A threonine on one of the target's β-strands lay beside the CDR3 loop of the starting nanobody, with both its backbone and its hydroxyl within the loop's reach. The target was UPF0235 protein A2Z19_05945, from unclassified Deltaproteobacteria. All structures here were modeled, and every verdict on binding is a prediction from those models rather than a measurement.

Target sequence: MSKDYSSPDGTYVTLKIHLHPRAAHEEINGLRGDSVKVRVTAPALEDKANAALKKFVAKKLKIAVSHVEIIAGHHSREKLLRISGVTKAEVEKAFGIPLPPG

Starting nanobody: QVQLQESGGGLVQAGGSLRLSCAASGTISSFAIMGWYRQAPGKEREFVATIDRGGSTDYADSVKGRFTISRDNAKNTVYLQMNSLKPEDTAVYYCAVIEYGPGIISESRIYWGQGTQVTVSS

Folding the sequences together gives this model.
């Protein structure tokens, strides 16, 4: 987020992900605990899996990849994403998941 | 309101060490993550390290093994010990506090410090 695109100290949407690399195709695959399970085809190398995740989420939401940032869990399958330029409702709709109240 | 003040930056020769500190004023949520990001000239701000209230850490690959993040909950302060510094580490380092909710999707807030310059000369 080096560009002037950063929201001021303000509100973003966060999304909890359980990432599964080395999958046959990329997909949203339900819930795992309090996370959305997402499969990516990238190998289990952390840089490549993380890049594939960001690209998948950005494509799903029709936003630039730069608007998707991993803020926790860079070396974990359990990841916390920060997403700008979208509302909570838009993320819920794009991921097609009826979520419990937060 | 959370306000952040970084300190500890400076000029150091390659191979040297610096310790950054960031004191947070105000109340910090039990869901808060504290961390460090950096921005080099002409580049995007990038993740360096984070630590949650329980002490679980996360590091960028470029700094893993050289940088250590730690946290003093009683003082609401996060530290970044930077060892074996390289010219590539030259950047403005920003402290961050990230508050988020318990749900799968939540609104969250990020508070940023003003930044502290770290310059590593060859």
């Amino acid at each position: 987020m080096s560009k002037d695109y950063s929201s001021p100290d303000g509100t973003y949407v966060t999304l909890k992900i359980h990432l599964h690399p080395r999958a046959a195709h990329e997909e949203i695959n339900g819930l795992r605990g309090d996370s959305v399970k997402v499969r990516v085809t990238a190998p289990a190398l952390e840089d490549k899996a993380n890049a594939a995740l960001k690209k998948f989420v950005a494509k799903k939401l029709k936003i630039a990849v730069s608007h998707v940032e991993i803020i926790a869990g860079h070396h974990s399958r359990e990841k916390l994403l920060r997403i700008s330029g979208v509302t909570k409702a838009e993320v819920e709709k794009a991921f097609g998941i009826p979520l419990p109240p937060g | 309101q959370v306000q952040l003040q970084e300190s500890g930056g400076g000029l150091v020769q390659a191979g040297g060490s610096l310790r950054l500190s960031c004191a947070a004023s105000g109340t910090i949520s039990s869901f808060a993550i504290m961390g460090w990001y950096r921005q080099a000239p002409g580049k995007e701000r990038e993740f360096v390290a984070t630590i949650d209230r329980g002490g679980s850490t996360d590091y960028a690959d470029s700094v893993k093994g050289r940088f250590t993040i730690s946290r003093d909950n009683a003082k609401n302060t996060v530290y970044l010990q930077m060892n074996s510094l390289k010219p590539e580490d030259t950047a403005v380092y920003y402290c961050a506090v990230i508050e988020y909710g318990p749900g799968i999707i939540s609104e969250s807030r990020i508070y940023w410090g003003q930044g502290t310059q770290v310059t590593v000369s060859s």

Numbering is sequential along each chain, not an antibody scheme. CDR3 paired with the target strand carrying Y12, T14 and K16, while CDR2 and nearby framework met the target's G73–H75 loop. Every swap was in the nanobody, and each step was compared with the parent, the best design up to that point.

Step 1, S108N in CDR3, came out behind in the prediction. The serine had paired its backbone with target Y12 and rested against T14. Asparagine kept the pairing, leaned on Y12 and hydrogen-bonded to T14, so the contacts alone did not explain the drop.

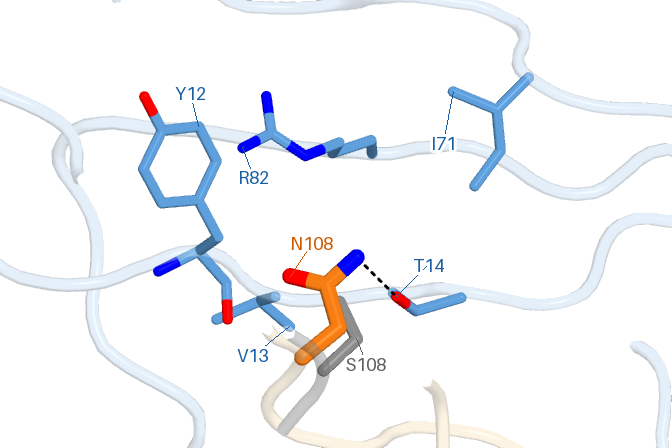
S108N beside target Y12 and T14, with the old side chain gray, the new one orange and target residues blue. These views use one predicted model apiece and draw its polar contacts as dashes; only those that persist from model to model count as bonds in the text.

Step 2 put S108Y at the same spot and was predicted to bind far worse. No reliable pose emerged. Together with the asparagine result, this suggested little room for anything larger than serine beside target Y12 and T14.

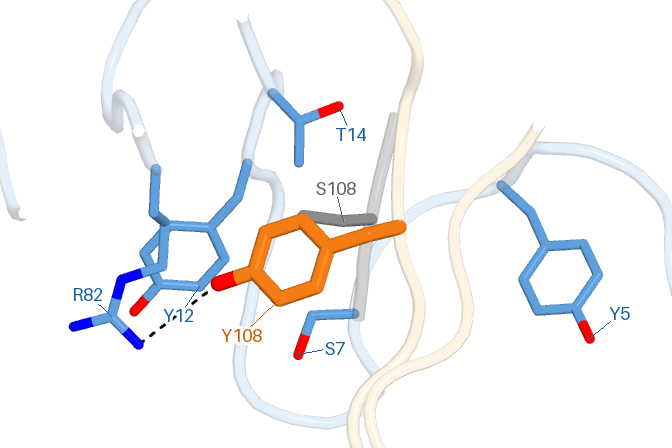
S108Y with target Y12, T14 and R82.

Step 3, E107R in CDR3, was predicted to be tolerated, with no real change. Glutamate had rested on target T11, whereas arginine only grazed Y12, and nanobody Y100 lost touch with target K16. Charge apparently mattered little here, and the parent stayed.

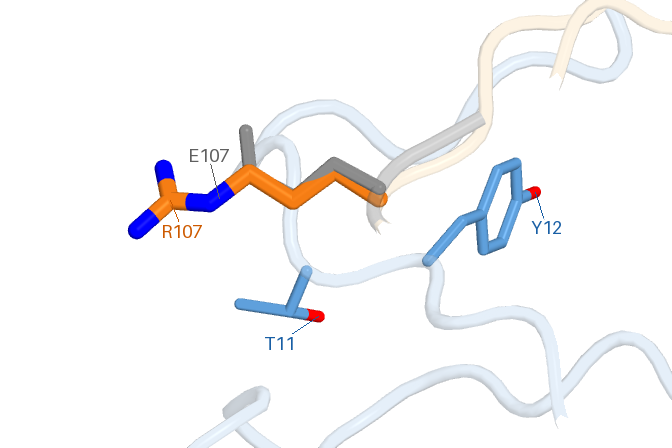
E107R near target T11 and Y12.

Step 4 combined I104F, S106N and S108L in CDR3 and was strongly disfavored by the calculation. In the parent, these positions paired with the backbone of target K16, T14 and Y12, respectively, and I104 also nestled against target L31, D34 and L99. The variant could not be placed with confidence. Larger side chains may have crowded the paired strands, but no swap could be singled out.

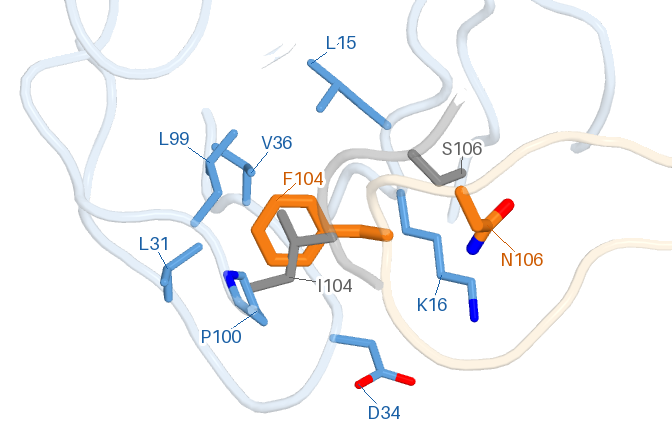
I104F and S106N with target L15, K16, L31 and D34.

Step 5, with D58N in CDR2 and I98W and S108I in CDR3, gave a much poorer predicted binder. D58 had hydrogen-bonded to target G73 and H74, and I98 had sat against target I71. No dependable pose remained. Added bulk at 108 was a suspect, though losing the charge at 58 or enlarging 98 could also have hurt.

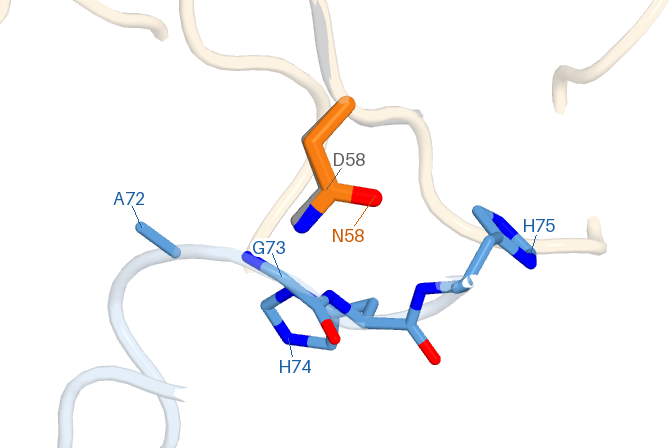
D58N laid onto the earlier design's pose, beside target G73, H74 and H75.

Step 6, I105L in CDR3, came out level in the prediction. Isoleucine had lain against target L15 and L99 and the helix residues K88, V91 and E92. Leucine kept most of this, trading L99 for V13 and I97. The patch seemed to accept either hydrophobic shape, and the swap was not kept.

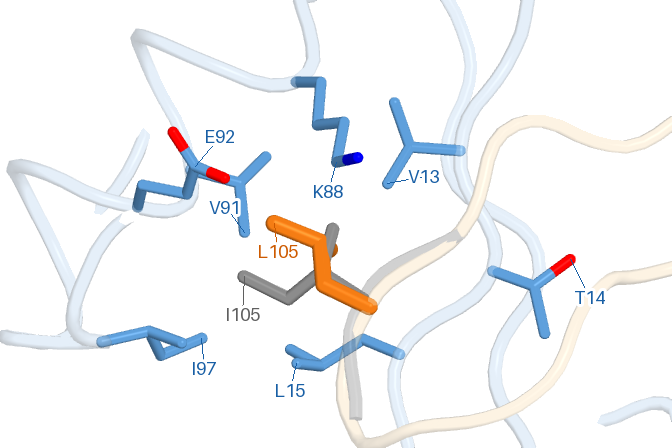
I105L among target V13, L15, K88, V91, E92 and I97.

Step 7 brought together Y59H in CDR2 with I98V and S108L in CDR3, and was predicted to be very damaging. The parent's Y59 backbone had bonded to target H75, I98 had touched I71, and S108 had paired with Y12. The model found no convincing arrangement for the variant. Position 108 had again grown, but the other swaps could not be cleared.

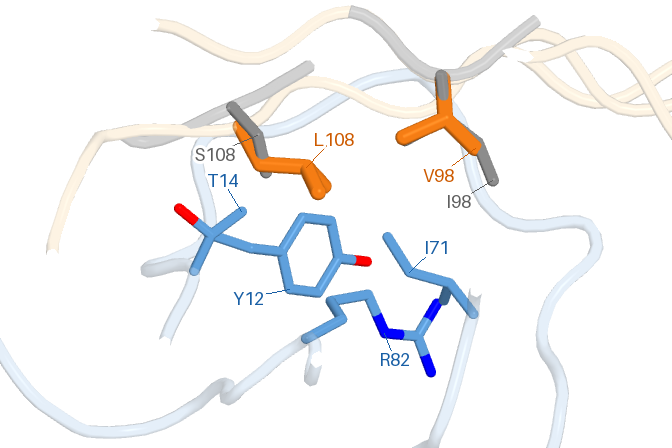
S108L and I98V with target Y12, T14, I71 and R82.

Step 8, I105V, was predicted to bind better and became the parent. Valine kept the helix contacts with target K88, V91 and E92 and gave up L15 and L99. Elsewhere, nanobody E107 reached target K88, I104 reached I97 and framework R45 reached S6, while Y100 left K16. Perhaps the shorter hydrophobic side chain let the loop settle more comfortably.

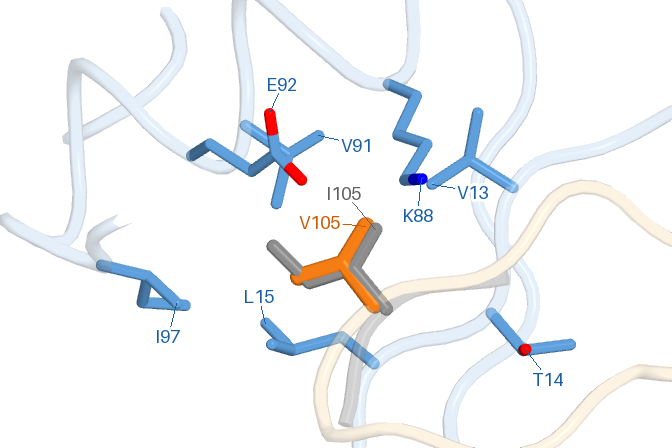
I105V facing target K88, V91 and E92.

Step 9, V105S, fell far behind in the prediction. Serine lost valine's packing against the target helix and instead made a backbone bond with T14. The pose shifted, with nanobody G103 replacing I104 as the backbone partner of target K16. A nonpolar side chain at 105 probably held the strands in register.

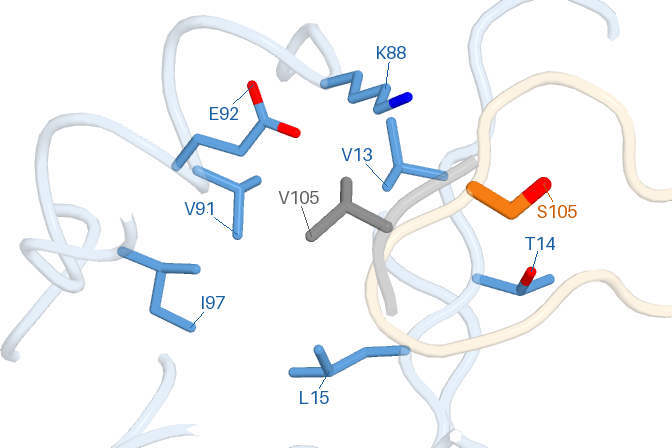
V105S near target T14, K88, V91 and E92.

Step 10 joined V105S with S106V and Y111A, all in CDR3, and was heavily disfavored by the calculation. The swaps removed the valine against the target helix, the hydroxyl bonded to target T14 and the ring resting on target D9. No trustworthy pose resulted. V105S had been damaging by itself, so little could be learned about its companions.

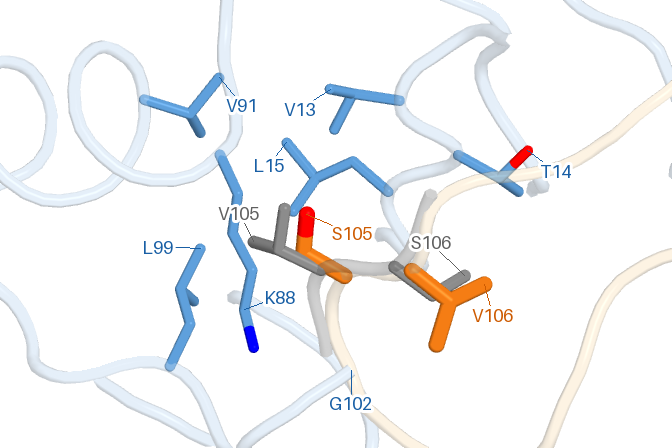
V105S and S106V with target T14, L15, K88 and V91.

Step 11 tried S106I alone, and the calculation judged it a far poorer binder. Isoleucine still paired with the backbone of target T14 but could only press against the threonine, where serine had hydrogen-bonded to it. Nanobody E107 also lost target K88. The missing hydroxyl, the extra bulk or both were likely responsible.

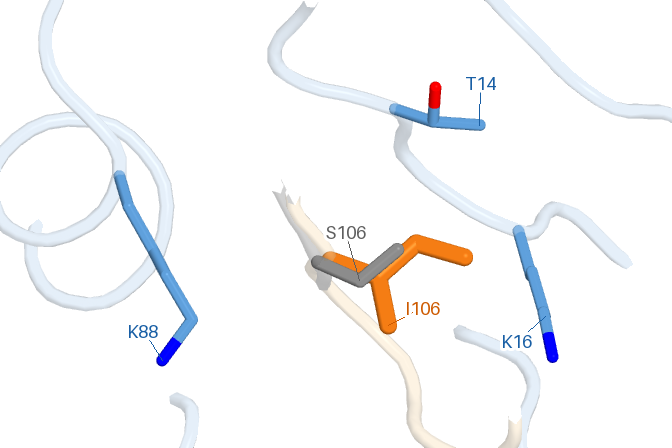
S106I with target T14, K16 and K88.

Step 12, the CDR3 trio Y100P, R109F and I110S, was predicted to bind much worse. Proline kept tyrosine's contact with target L80 but swapped packing on T14 for a backbone bond. Phenylalanine met target S6, where arginine had skimmed D9–T11. Serine abandoned isoleucine's contacts with target G10 and Y12 and paired with Y5. The pose moved and nanobody S106 lost its side-chain bond to target T14, though which swap drove this was unclear.

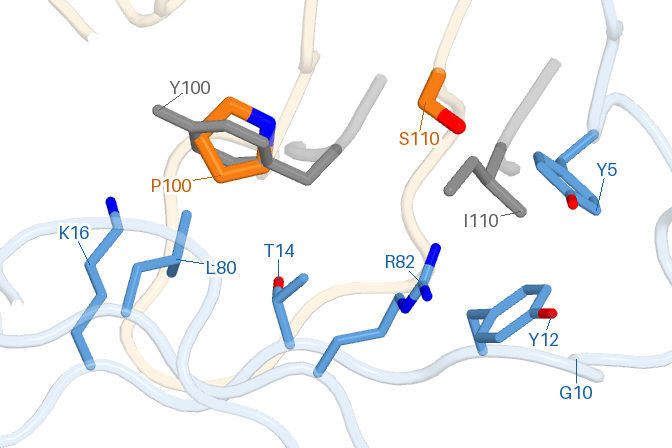
I110S and Y100P with target Y5, G10, Y12, T14 and L80.

Step 13, the CDR3 trio S106T, R109K and I110E, came out ahead in the prediction and became the parent. Threonine retained the backbone pairing and side-chain hydrogen bond with target T14. Lysine, like arginine, only brushed target D9–T11. Glutamate gave up isoleucine's backbone bond to target G10, stayed against Y12 and formed a salt bridge with R82. That charge pair was a plausible source of the gain, but none of these swaps was tested alone.

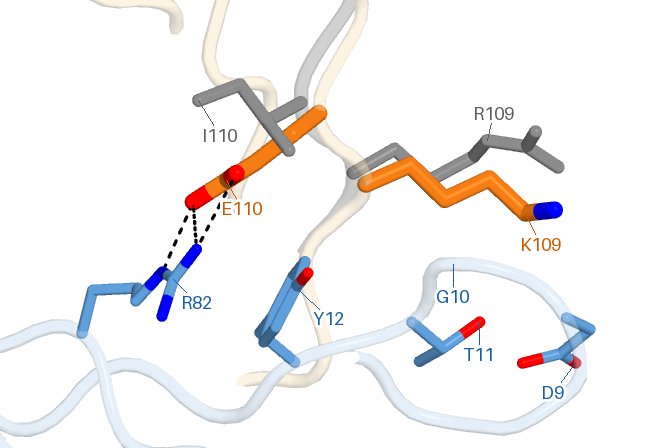
I110E and R109K with target D9, G10, T11, Y12 and R82.

Step 14, Y100F, left predicted binding essentially unchanged and was not carried forward. Both rings lay against target T14 and L80, suggesting that the tyrosine hydroxyl added little.

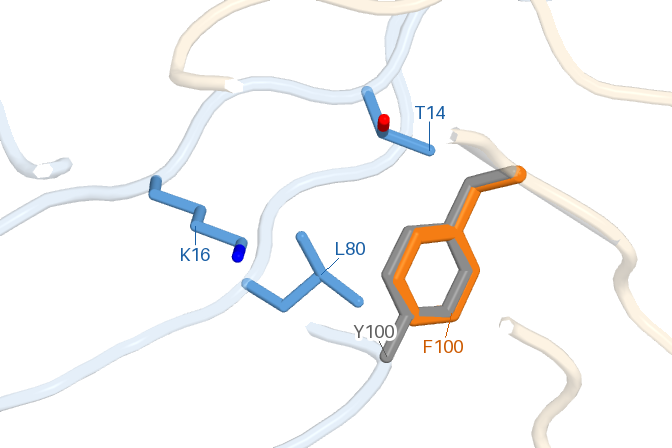
Y100F beside target T14, K16 and L80.

Step 15 combined I33T in CDR1 with I98F and Y100F, and was predicted to be severely damaging. Threonine hardly reached target I71, which isoleucine had leaned on. F98 still touched I71, but nanobody T50 lost its bond to that residue's backbone, and F100 kept only target L80. Nanobody D61 also came near the like-charged target D47. Since Y100F alone had been neutral, the swaps around I71 were the likelier cause.

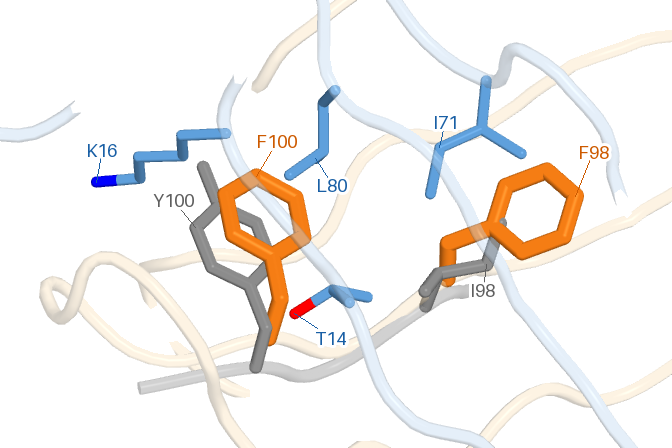
Y100F and I98F with target T14, I71 and L80.

Step 16, with D58T and Y59R in CDR2 plus V105I, was predicted to bind far worse. Threonine touched target H74 without aspartate's hydrogen bonds to G73 and H74. Nanobody R59 and D61 no longer bonded to target H75, and D61 approached target D47. Isoleucine reached target L15 and I97 but lost K88. It had already trailed valine, though by less, so the weakened hold on the histidine loop probably contributed.

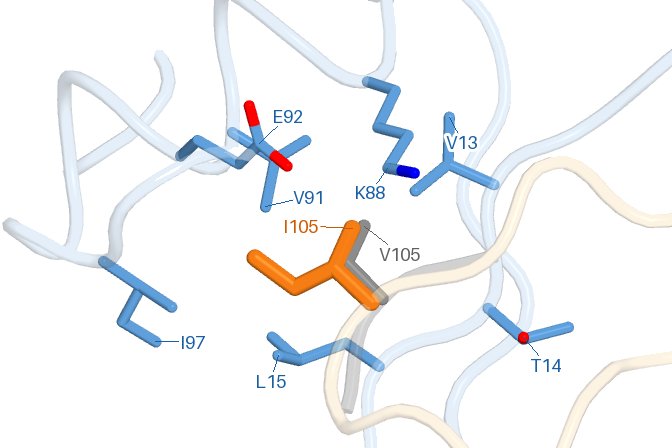
V105I among target L15, K88, V91, E92 and I97.

The best design overall came from step 13 and carried I105V, S106T, R109K and I110E. It was predicted to bind better than the start, with moderate confidence in the modeled interface.

Final nanobody: QVQLQESGGGLVQAGGSLRLSCAASGTISSFAIMGWYRQAPGKEREFVATIDRGGSTDYADSVKGRFTISRDNAKNTVYLQMNSLKPEDTAVYYCAVIEYGPGIVTESKEYWGQGTQVTVSS

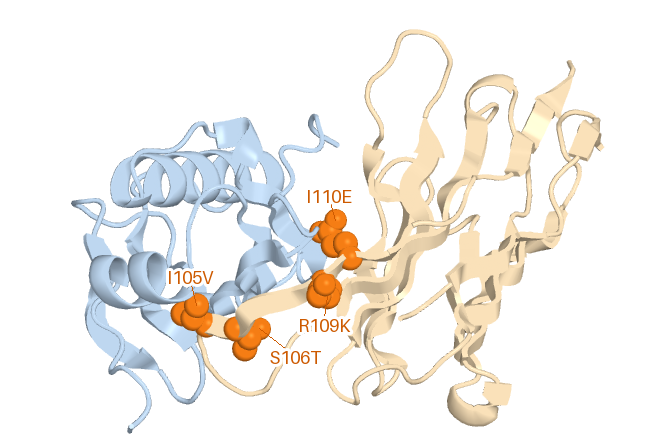
The final complex, with the target pale blue, the nanobody pale orange and side chains that differ from the start as orange spheres.

For this target, the predictions favored a CDR3 whose positions 104, 106 and 108 paired with the backbone of target K16, T14 and Y12. They preferred a compact hydrophobic residue at 105 against the target helix, ideally valine, along with serine or threonine at 106 and serine at 108. Either tyrosine or phenylalanine served at 100, and 107 accepted either charge. With less direct evidence, they supported glutamate at 110 opposite target R82, isoleucines at 33 and 98 against target I71, and D58 and Y59 holding the target's histidine loop. The things to avoid, by these calculations, were larger side chains at 108, serine at 105 and a bulky nonpolar residue at 106.